# Reading a nanobody interface, one substitution at a time

The target is an ImmA/IrrE family metallo-endopeptidase from a Chloroflexota bacterium, possibly a single domain of it. The binder is a nanobody of 112 residues, numbered sequentially along the chain. All structures here are computed models, and every effect on binding is a computed estimate too; nothing was measured at the bench.

Target sequence: MLHGRARAIEVWRSHHLSIPVDLQRLVSDLELEIVLFPFKGRVNEMIVGETIGLRPGLPRPWFRWFVAHAVGHYVMHVGSTFELEPWQWVNRARDEWQAEEFAACLLGGPDGWSYSARRLGIPDEKYLLVQKLTGPGG

Starting design: EVQLVESGGGLVQAGGSLRLSCVASGIIDDSSSYAWYRQPPGNERDWVATISSRVIAYADSVKGRFTVSRDNAKNTLYLQMNSLEPEDTATYYCWDLDRWIWGQGTLVTVSS

The predicted pose of the binder on its target:
């Protein structure tokens, strides 16, 4: 929890982000790129090196969420960006939790609790997480 | 502001070839990522291909027949379509996936 949130705050400040977060500028600042890839199964997002792969056809709020989630992996999990094997789910679950916290705090910013999901450009399904992590009690 | 304009569509017989162009009206850099989509009549848009500075990827249905390329000096993205089939009939769109900007589309009709 603290690791993902703390890194999101650092990125927010160092890249001078504002609501709604300009992910194109952030991705460019980090020298990352986004491509579409027809993943099999239930995979929606993956990062390999500096390339973020996304499943084609994502609605824009989910596109934004998965980009932010992949950025979280990039900034926090450099030594494990190639951890793509399913049998490593235990370590993957911790990394996924941290990336979820990062995405929520990045896209929500310091005052995310005070905006609607639509204004933040996030999926409705993620709104409670953003409120919890960016709220006054957070 | 970047605007995208597709051209090169038309009527072609099955087995034929077409080259589509997508010209950007603003300055683009080679770090931008673009995609081609197509919308068959009465259907949703389907992903065709993606090109970035490092990666090119294709949908299974077009792999081996279609080739995407970029000429940054001309601010132009290309889609070379070979061995066309009637199922390739669609309006083809280019997309700047970094900026969420779509072109207006160009119609390709493949007759049997």
């Amino acid at each position: 929890m603290l690791h993902g949130r703390a890194r999101a705050i650092e990125v927010w400040r160092s890249h001078h982000l504002s609501i709604p977060v300009d992910l194109q500028r952030l991705v460019s600042d980090l020298e990352l790129e986004i491509v579409l890839f027809p993943f099999k199964g239930r995979v929606n997002e993956m990062i390999v090196g500096e390339t973020i792969g996304l499943r084609p056809g994502l609605p824009r709020p989910w596109f934004r969420w998965f980009v932010a989630h992949a950025v979280g992996h990039y900034v926090m999990h450099v030594g494990s960006t190639f951890e793509l094997e399913p049998w490593q789910w235990v370590n993957r679950a911790r990394d996924e939790w941290q990336a979820e916290e990062f995405a929520a705090c990045l896209l929500g910013g310091p005052d995310g609790w005070s905006y609607s999901a639509r204004r933040l450009g996030i999926p409705d399904e993620k709104y409670l997480l953003v409120q919890k992590l960016t709220g006054p009690g957070g | 502001e970047v605007q995208l304009v597709e051209s090169g569509g038309g009527l072609v017989q099955a087995g034929g070839s077409l080259r589509l162009s997508c010209v950007a009206s603003g300055i683009i850099d080679d770090s931008s990522s673009y995609a081609w989509y197509r919308q068959p009549p009465g259907n949703e848009r389907d992903w065709v291909a993606t090109i970035s500075s490092r990666v090119i990827a294709y949908a299974d249905s077009v792999k081996g027949r279609f080739t995407v390329s970029r000429d940054n000096a001309k601010n132009t993205l290309y889609l070379q379509m070979n061995s066309l089939e009637p199922e390739d009939t669609a309006t083809y769109y280019c997309w700047d996936l970094d900026r969420w900007i779509w072109g207006q589309g160009t119609l390709v009709t493949v007759s049997s």

In its model, the starting design lays its second loop (CDR2) along a target strand, E33 to F37. Binder residues S52, S53 and R54 meet the acidic E33, while T50 and V55 rest on V35. From the framework, Y37 and W47 cover the target's L36. In the third loop (CDR3), W95 and L97 also touch L36, and W100 reaches a helix at R60 and F63.

Each variant below is compared with the template, meaning the best design so far. Try to answer before reading on.

## 1. V55T

Binder residue V55, in CDR2, lies against the target's V35. I'm curious whether V55T leaves the target bound more firmly than the template does. What would you expect?

Result: Yes, more firmly, by prediction. T55 still touches V35 and adds a hydrogen bond to the target's E33. The R54 side chain also gains one to the backbone of E50. A likely reason is that threonine's hydroxyl gives E33 a polar partner that valine can't. V55T joins the template.

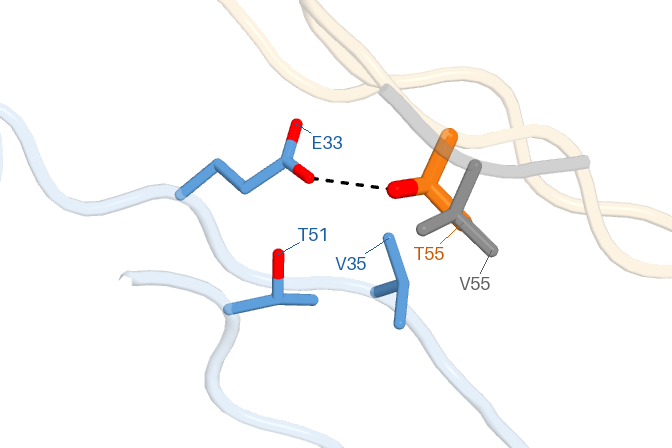
Close-up of V55T, with the old side chain in gray, the new one in orange and target residues E33, V35 and T51 in blue. Only one of the repeated predictions is pictured each time, with dashes for its possible hydrogen bonds; the text goes by what most predictions agree on, which may be fewer bonds.

## 2. A57V

A57 sits at the far end of CDR2, where its small side chain only grazes the target's L36. Say I introduce A57V. What happens to binding?

Result: Predicted binding increases. V57 now makes contact with V35 and F37 on the target. Valine is larger than alanine and just as nonpolar, which probably suits these hydrophobic neighbors. A57V is carried forward.

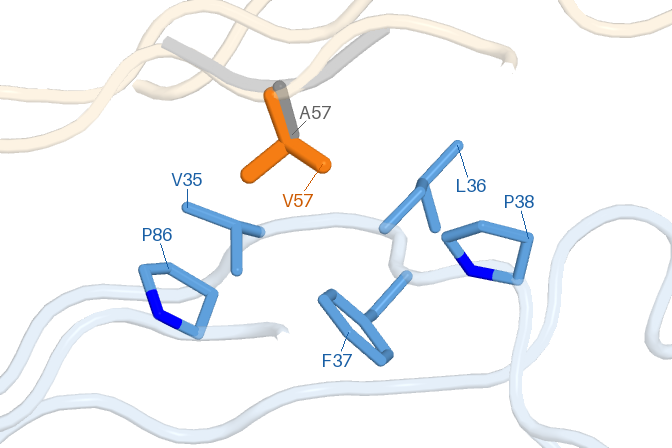
Close-up of A57V beside target residues V35, L36, F37, P38 and P86.

## 3. W100E

W100, in CDR3, rests its broad ring system on the target's P59, R60 and F63. Would W100E be a step backward for this binder?

Result: Yes, binding is predicted to worsen, and by a wide margin. The model offers no trustworthy placement for this variant, so its contacts can't be read. Glutamate lacks the large aromatic surface that covered P59 and F63, and its charge near R60 evidently doesn't make up for that. The template stays as it was.

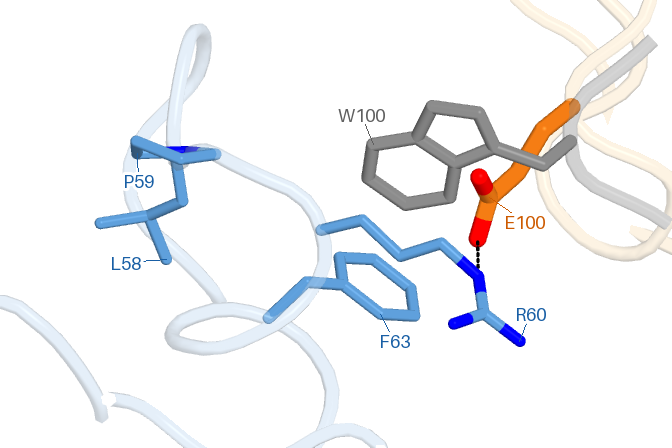
Close-up of W100E beside target residues L58, P59, R60 and F63.

## 4. S53D

S53, in CDR2, hydrogen-bonds to the target's E33 through both its backbone and its side chain. True or false: relative to the template, S53D would favor binding to the target.

Result: False; it is predicted to disfavor binding strongly. Again there is no reliable pose to inspect. The probable trouble is charge: aspartate would set a second negative group beside E33. The template keeps S53.

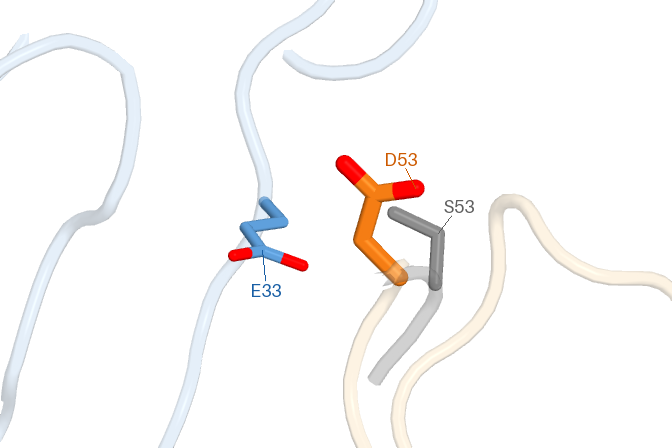
Close-up of S53D near target residue E33, with the variant laid onto the earlier design's pose.

## 5. L97I

L97, in CDR3, nestles against L36 and F63 of the target. Does L97I undermine what the template already does well?

Result: Yes, it undermines it, according to the prediction, though less drastically than the previous two variants. I97 still touches L36 and F63, but T50 loses its contact with L36. Isoleucine is as greasy as leucine but branches differently, so shape may matter here; the contacts alone don't settle it. L97 stays.

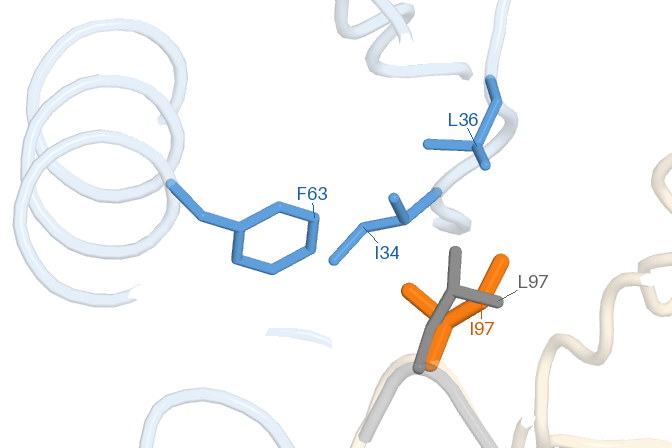
Close-up of L97I beside target residues I34, L36 and F63.

## 6. T50D + V57L

Two CDR2 residues change together. T50 lies against the target's V35 and L36, and V57 against V35 and F37. Is binding preserved, improved, or reduced following T50D + V57L?

Result: Reduced, and heavily, in the prediction. The D50 side chain hydrogen-bonds to the backbone of L36 but no longer touches V35, while L57 keeps V35 and loses F37. A charged aspartate among hydrophobic residues may be costly, but the pair can't be separated, so neither substitution takes the blame alone. Both are dropped.

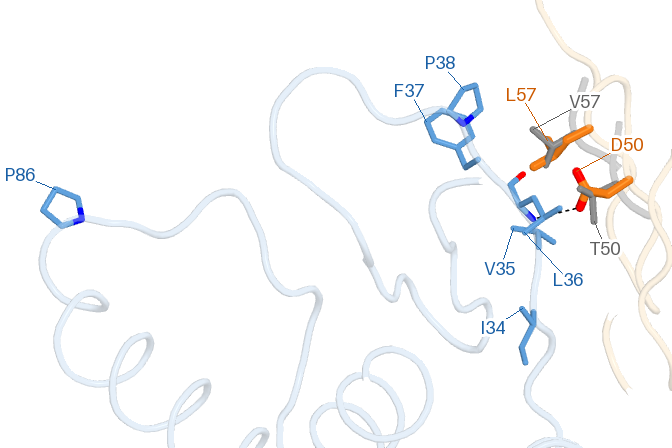
Close-up of V57L and T50D beside target residues I34, V35, L36, F37, P38 and P86.

## 7. S52G + S53K

These neighbors in CDR2 both face the target's E33. S52 contacts it and hydrogen-bonds to it; S53 hydrogen-bonds to it through backbone and side chain. I'd like your view on whether S52G + S53K binds the target more firmly than the template.

Result: Yes, more firmly, by prediction. G52 makes only glancing contact, but K53 keeps its backbone hydrogen bond to E33 and lies against that residue. The backbone of T55 gains a hydrogen bond to E33 as well. Lysine's positive charge plausibly suits acidic E33, though the pair was tried only together. Both substitutions enter the template.

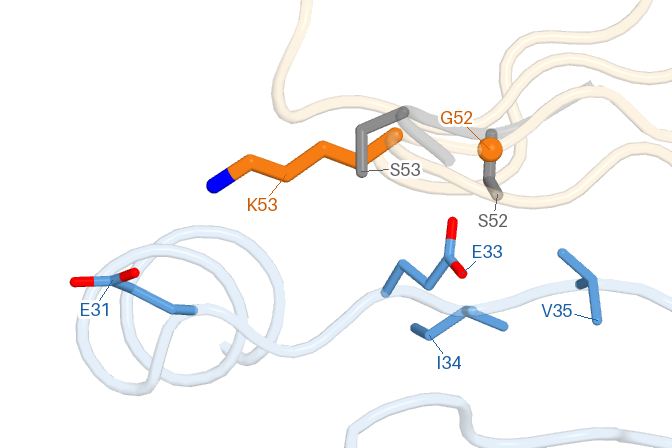
Close-up of S52G and S53K beside target residues E31, E33, I34 and V35.

## 8. T50A + R54S

In the template, T50 touches V35 and L36, and its side chain hydrogen-bonds to the backbone of L36. R54 forms a salt bridge with the target's E33, and its side chain also hydrogen-bonds to the backbones of E31 and E50. Say I introduce T50A + R54S. What happens to binding?

Result: Predicted binding drops sharply. A50 keeps only L36. S54 still hydrogen-bonds to E33, but the salt bridge and the links to E31 and E50 are gone. V57 also loses V35. Shorter side chains with fewer contacts may explain the drop, without showing which substitution matters more. The template is unchanged.

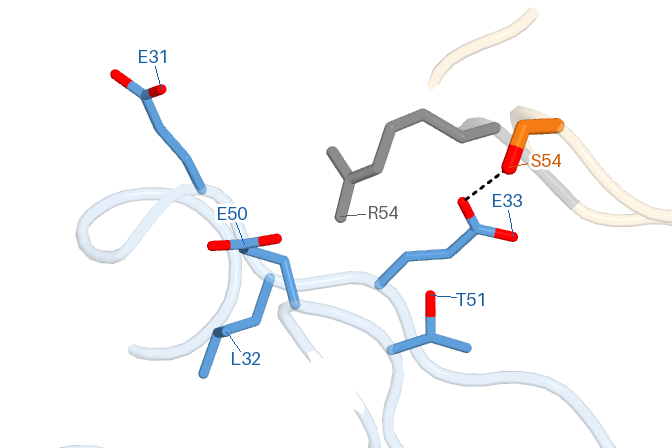
Close-up of R54S beside target residues E31, L32, E33, E50 and T51.

## 9. D29T + R54N

D29, in CDR1, merely brushes the target's Q24. R54 holds E33 by a salt bridge and reaches the backbones of E31 and E50. Would D29T + R54N be a step backward?

Result: No, more like standing still, as far as the prediction can tell. T29 has no steady contact, and N54 retains just its backbone hydrogen bond to E33. Losing the salt bridge should hurt on simple charge grounds, so the contacts don't explain this result. The template is kept.

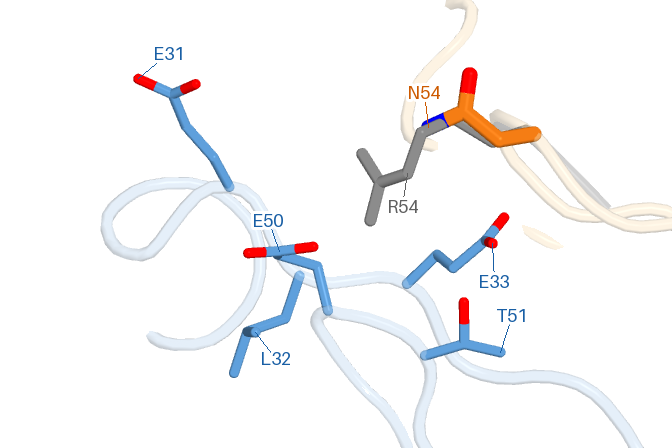
Close-up of R54N beside target residues E31, L32, E33, E50 and T51.

## 10. T50V + L97K

T50 touches V35 and L36 and hydrogen-bonds to the backbone of L36; L97 covers L36 and F63. True or false: relative to the template, T50V + L97K would favor binding.

Result: False; the prediction disfavors it strongly, with no dependable pose. Lysine would bring a charge to a greasy patch, a plausible problem, but T50V changed alongside it and the two effects can't be divided. Neither is kept.

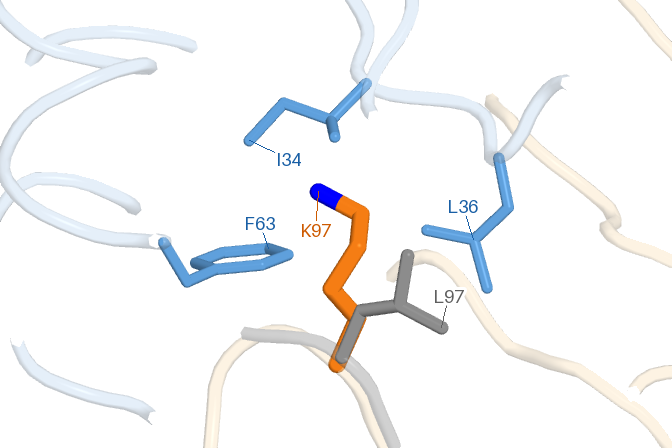
Close-up of L97K near target residues I34, L36 and F63, with the variant laid onto the earlier design's pose.

## 11. T50L

Now position 50 changes alone, from the same T50 with its V35 and L36 contacts. Does T50L undermine what the template does well?

Result: Yes, badly, by prediction, and the model can't place the variant with confidence. Leucine is nonpolar like its target neighbors, so greasiness isn't the obvious fault. Its extra bulk may not fit, and it cannot make threonine's side-chain hydrogen bond. T50 remains.

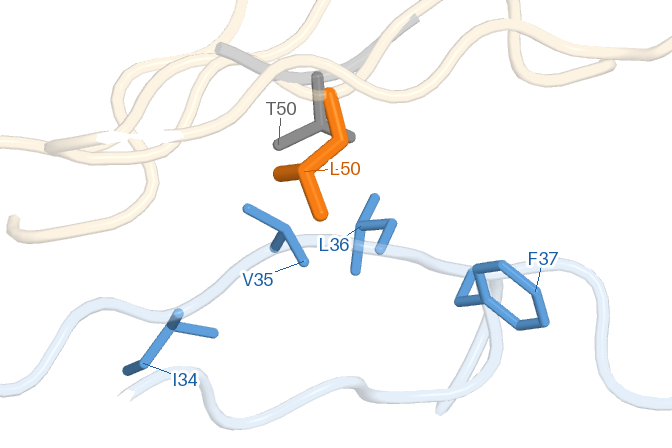
Close-up of T50L near target residues I34, V35, L36 and F37, with the variant laid onto the earlier design's pose.

## 12. W95M

W95, in CDR3, lies against the target's L36. Is binding preserved, improved, or reduced following W95M?

Result: Preserved, or nearly so, in the prediction. M95 makes no steady contact, yet D29 gains a hydrogen bond to the target's Q24 and R99 moves against that same residue. Those gains may offset the lost aromatic surface. With no clear advantage, W95 stays.

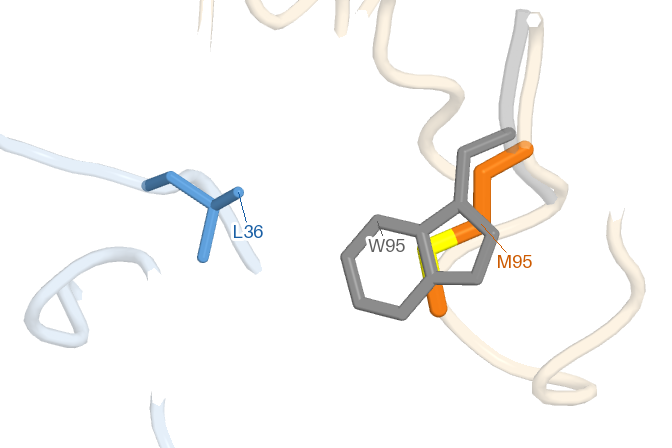
Close-up of W95M beside target residue L36.

## 13. R54K

R54 returns, with its salt bridge to E33 and its hydrogen bonds to the backbones of E31 and E50. Does R54K leave the target bound more firmly than the template?

Result: No, about as firmly, by prediction. K54 keeps its contact and backbone hydrogen bond with E33, but its salt bridge now goes to E50. The positive charge survives and still finds an acidic partner, which may be why little changes. The template keeps R54.

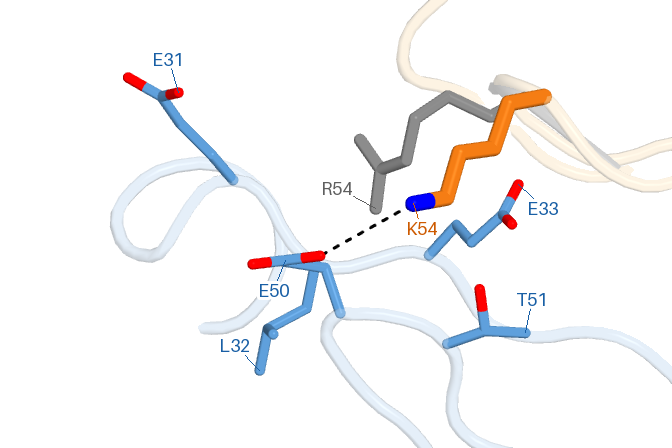
Close-up of R54K beside target residues E31, L32, E33, E50 and T51.

## 14. W100L

W100 covers P59, R60 and F63 on the target. Say I introduce W100L, trading the aromatic rings for a smaller greasy side chain. What happens to binding?

Result: Predicted binding falls steeply. L100 still touches R60 and F63 but loses P59. New contacts from L97 and R99 don't rescue it. Being hydrophobic is apparently not enough; tryptophan's size and aromatic surface seem to count. W100 stays.

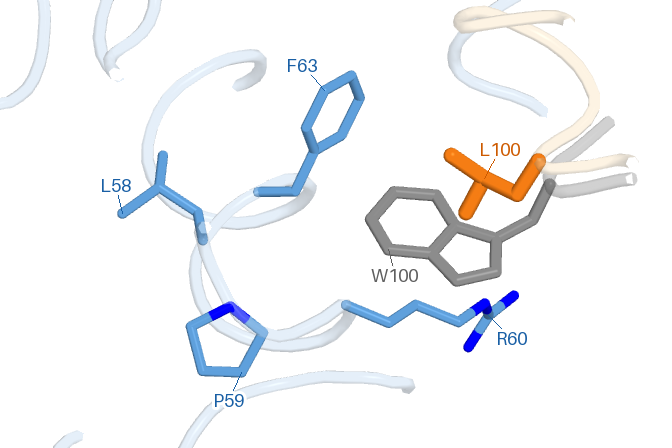
Close-up of W100L beside target residues L58, P59, R60 and F63.

## 15. S31P

S31, in CDR1, lightly grazes the target's S28. Would S31P be a step backward?

Result: No, it roughly holds its ground in the prediction. P31 has no steady contact, while D30 gains a hydrogen bond to S28 and R99 touches Q24. S31 contributed little to begin with, so little was at stake. The template is unchanged.

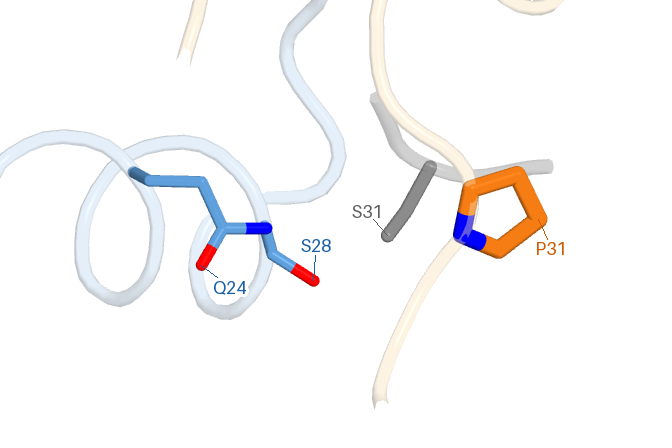
Close-up of S31P beside target residues Q24 and S28.

## 16. T50G

T50 still touches V35 and L36 and hydrogen-bonds to the backbone of L36. True or false: relative to the template, T50G would favor binding.

Result: False; predicted binding is essentially unaffected. G50 only skims V35 and L36, and contacts by R54, T55 and W100 are lost elsewhere. One new backbone hydrogen bond, from S31 to Q24, hardly seems to balance that, so the contacts leave the result unexplained. T50 stays.

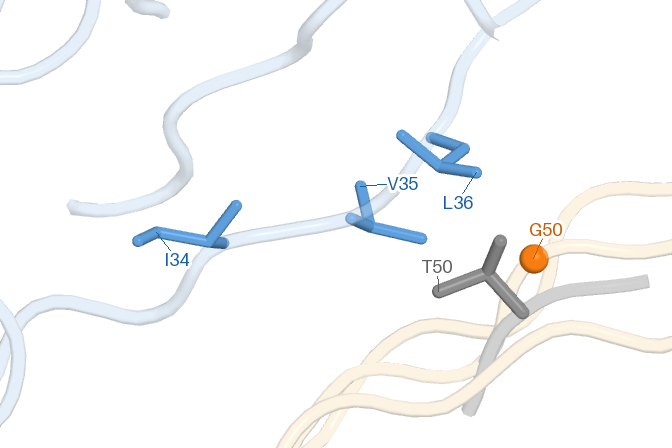
Close-up of T50G beside target residues I34, V35 and L36.

## The best design

The overall best is the variant from trial 7, carrying S52G, S53K, V55T and A57V. It is predicted to bind far better than the starting design.

Final design: EVQLVESGGGLVQAGGSLRLSCVASGIIDDSSSYAWYRQPPGNERDWVATIGKRTIVYADSVKGRFTVSRDNAKNTLYLQMNSLEPEDTATYYCWDLDRWIWGQGTLVTVSS

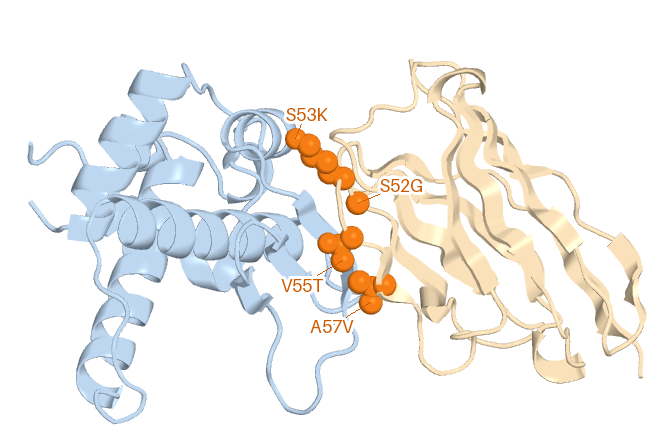
The whole final complex, with the target in pale blue, the binder in pale orange and the side chains that differ from the start as orange spheres.

## What this target wants from a binder

The predictions favor a CDR2 that meets the strand from E33 to F37 with mixed chemistry. Near the target's E33, they favor polar or positive side chains: T55 helps, and K53 arrives with a gain shared with G52. Aspartate at 53 is best avoided. At 54, arginine makes the most contacts, but lysine holds level, as does asparagine paired with D29T, so its salt bridge isn't clearly essential.

Position 57 favors valine over alanine, beside V35 and F37. Position 50 favors threonine, with glycine about equal; leucine fares badly there, while aspartate, valine and alanine failed only in company.

In CDR3, W100 looks hardest to replace: both a charged and a smaller greasy substitute are predicted to be costly. Leucine is favored at 97, even over isoleucine. W95 and S31 look more forgiving, since each has a substitute that roughly holds level.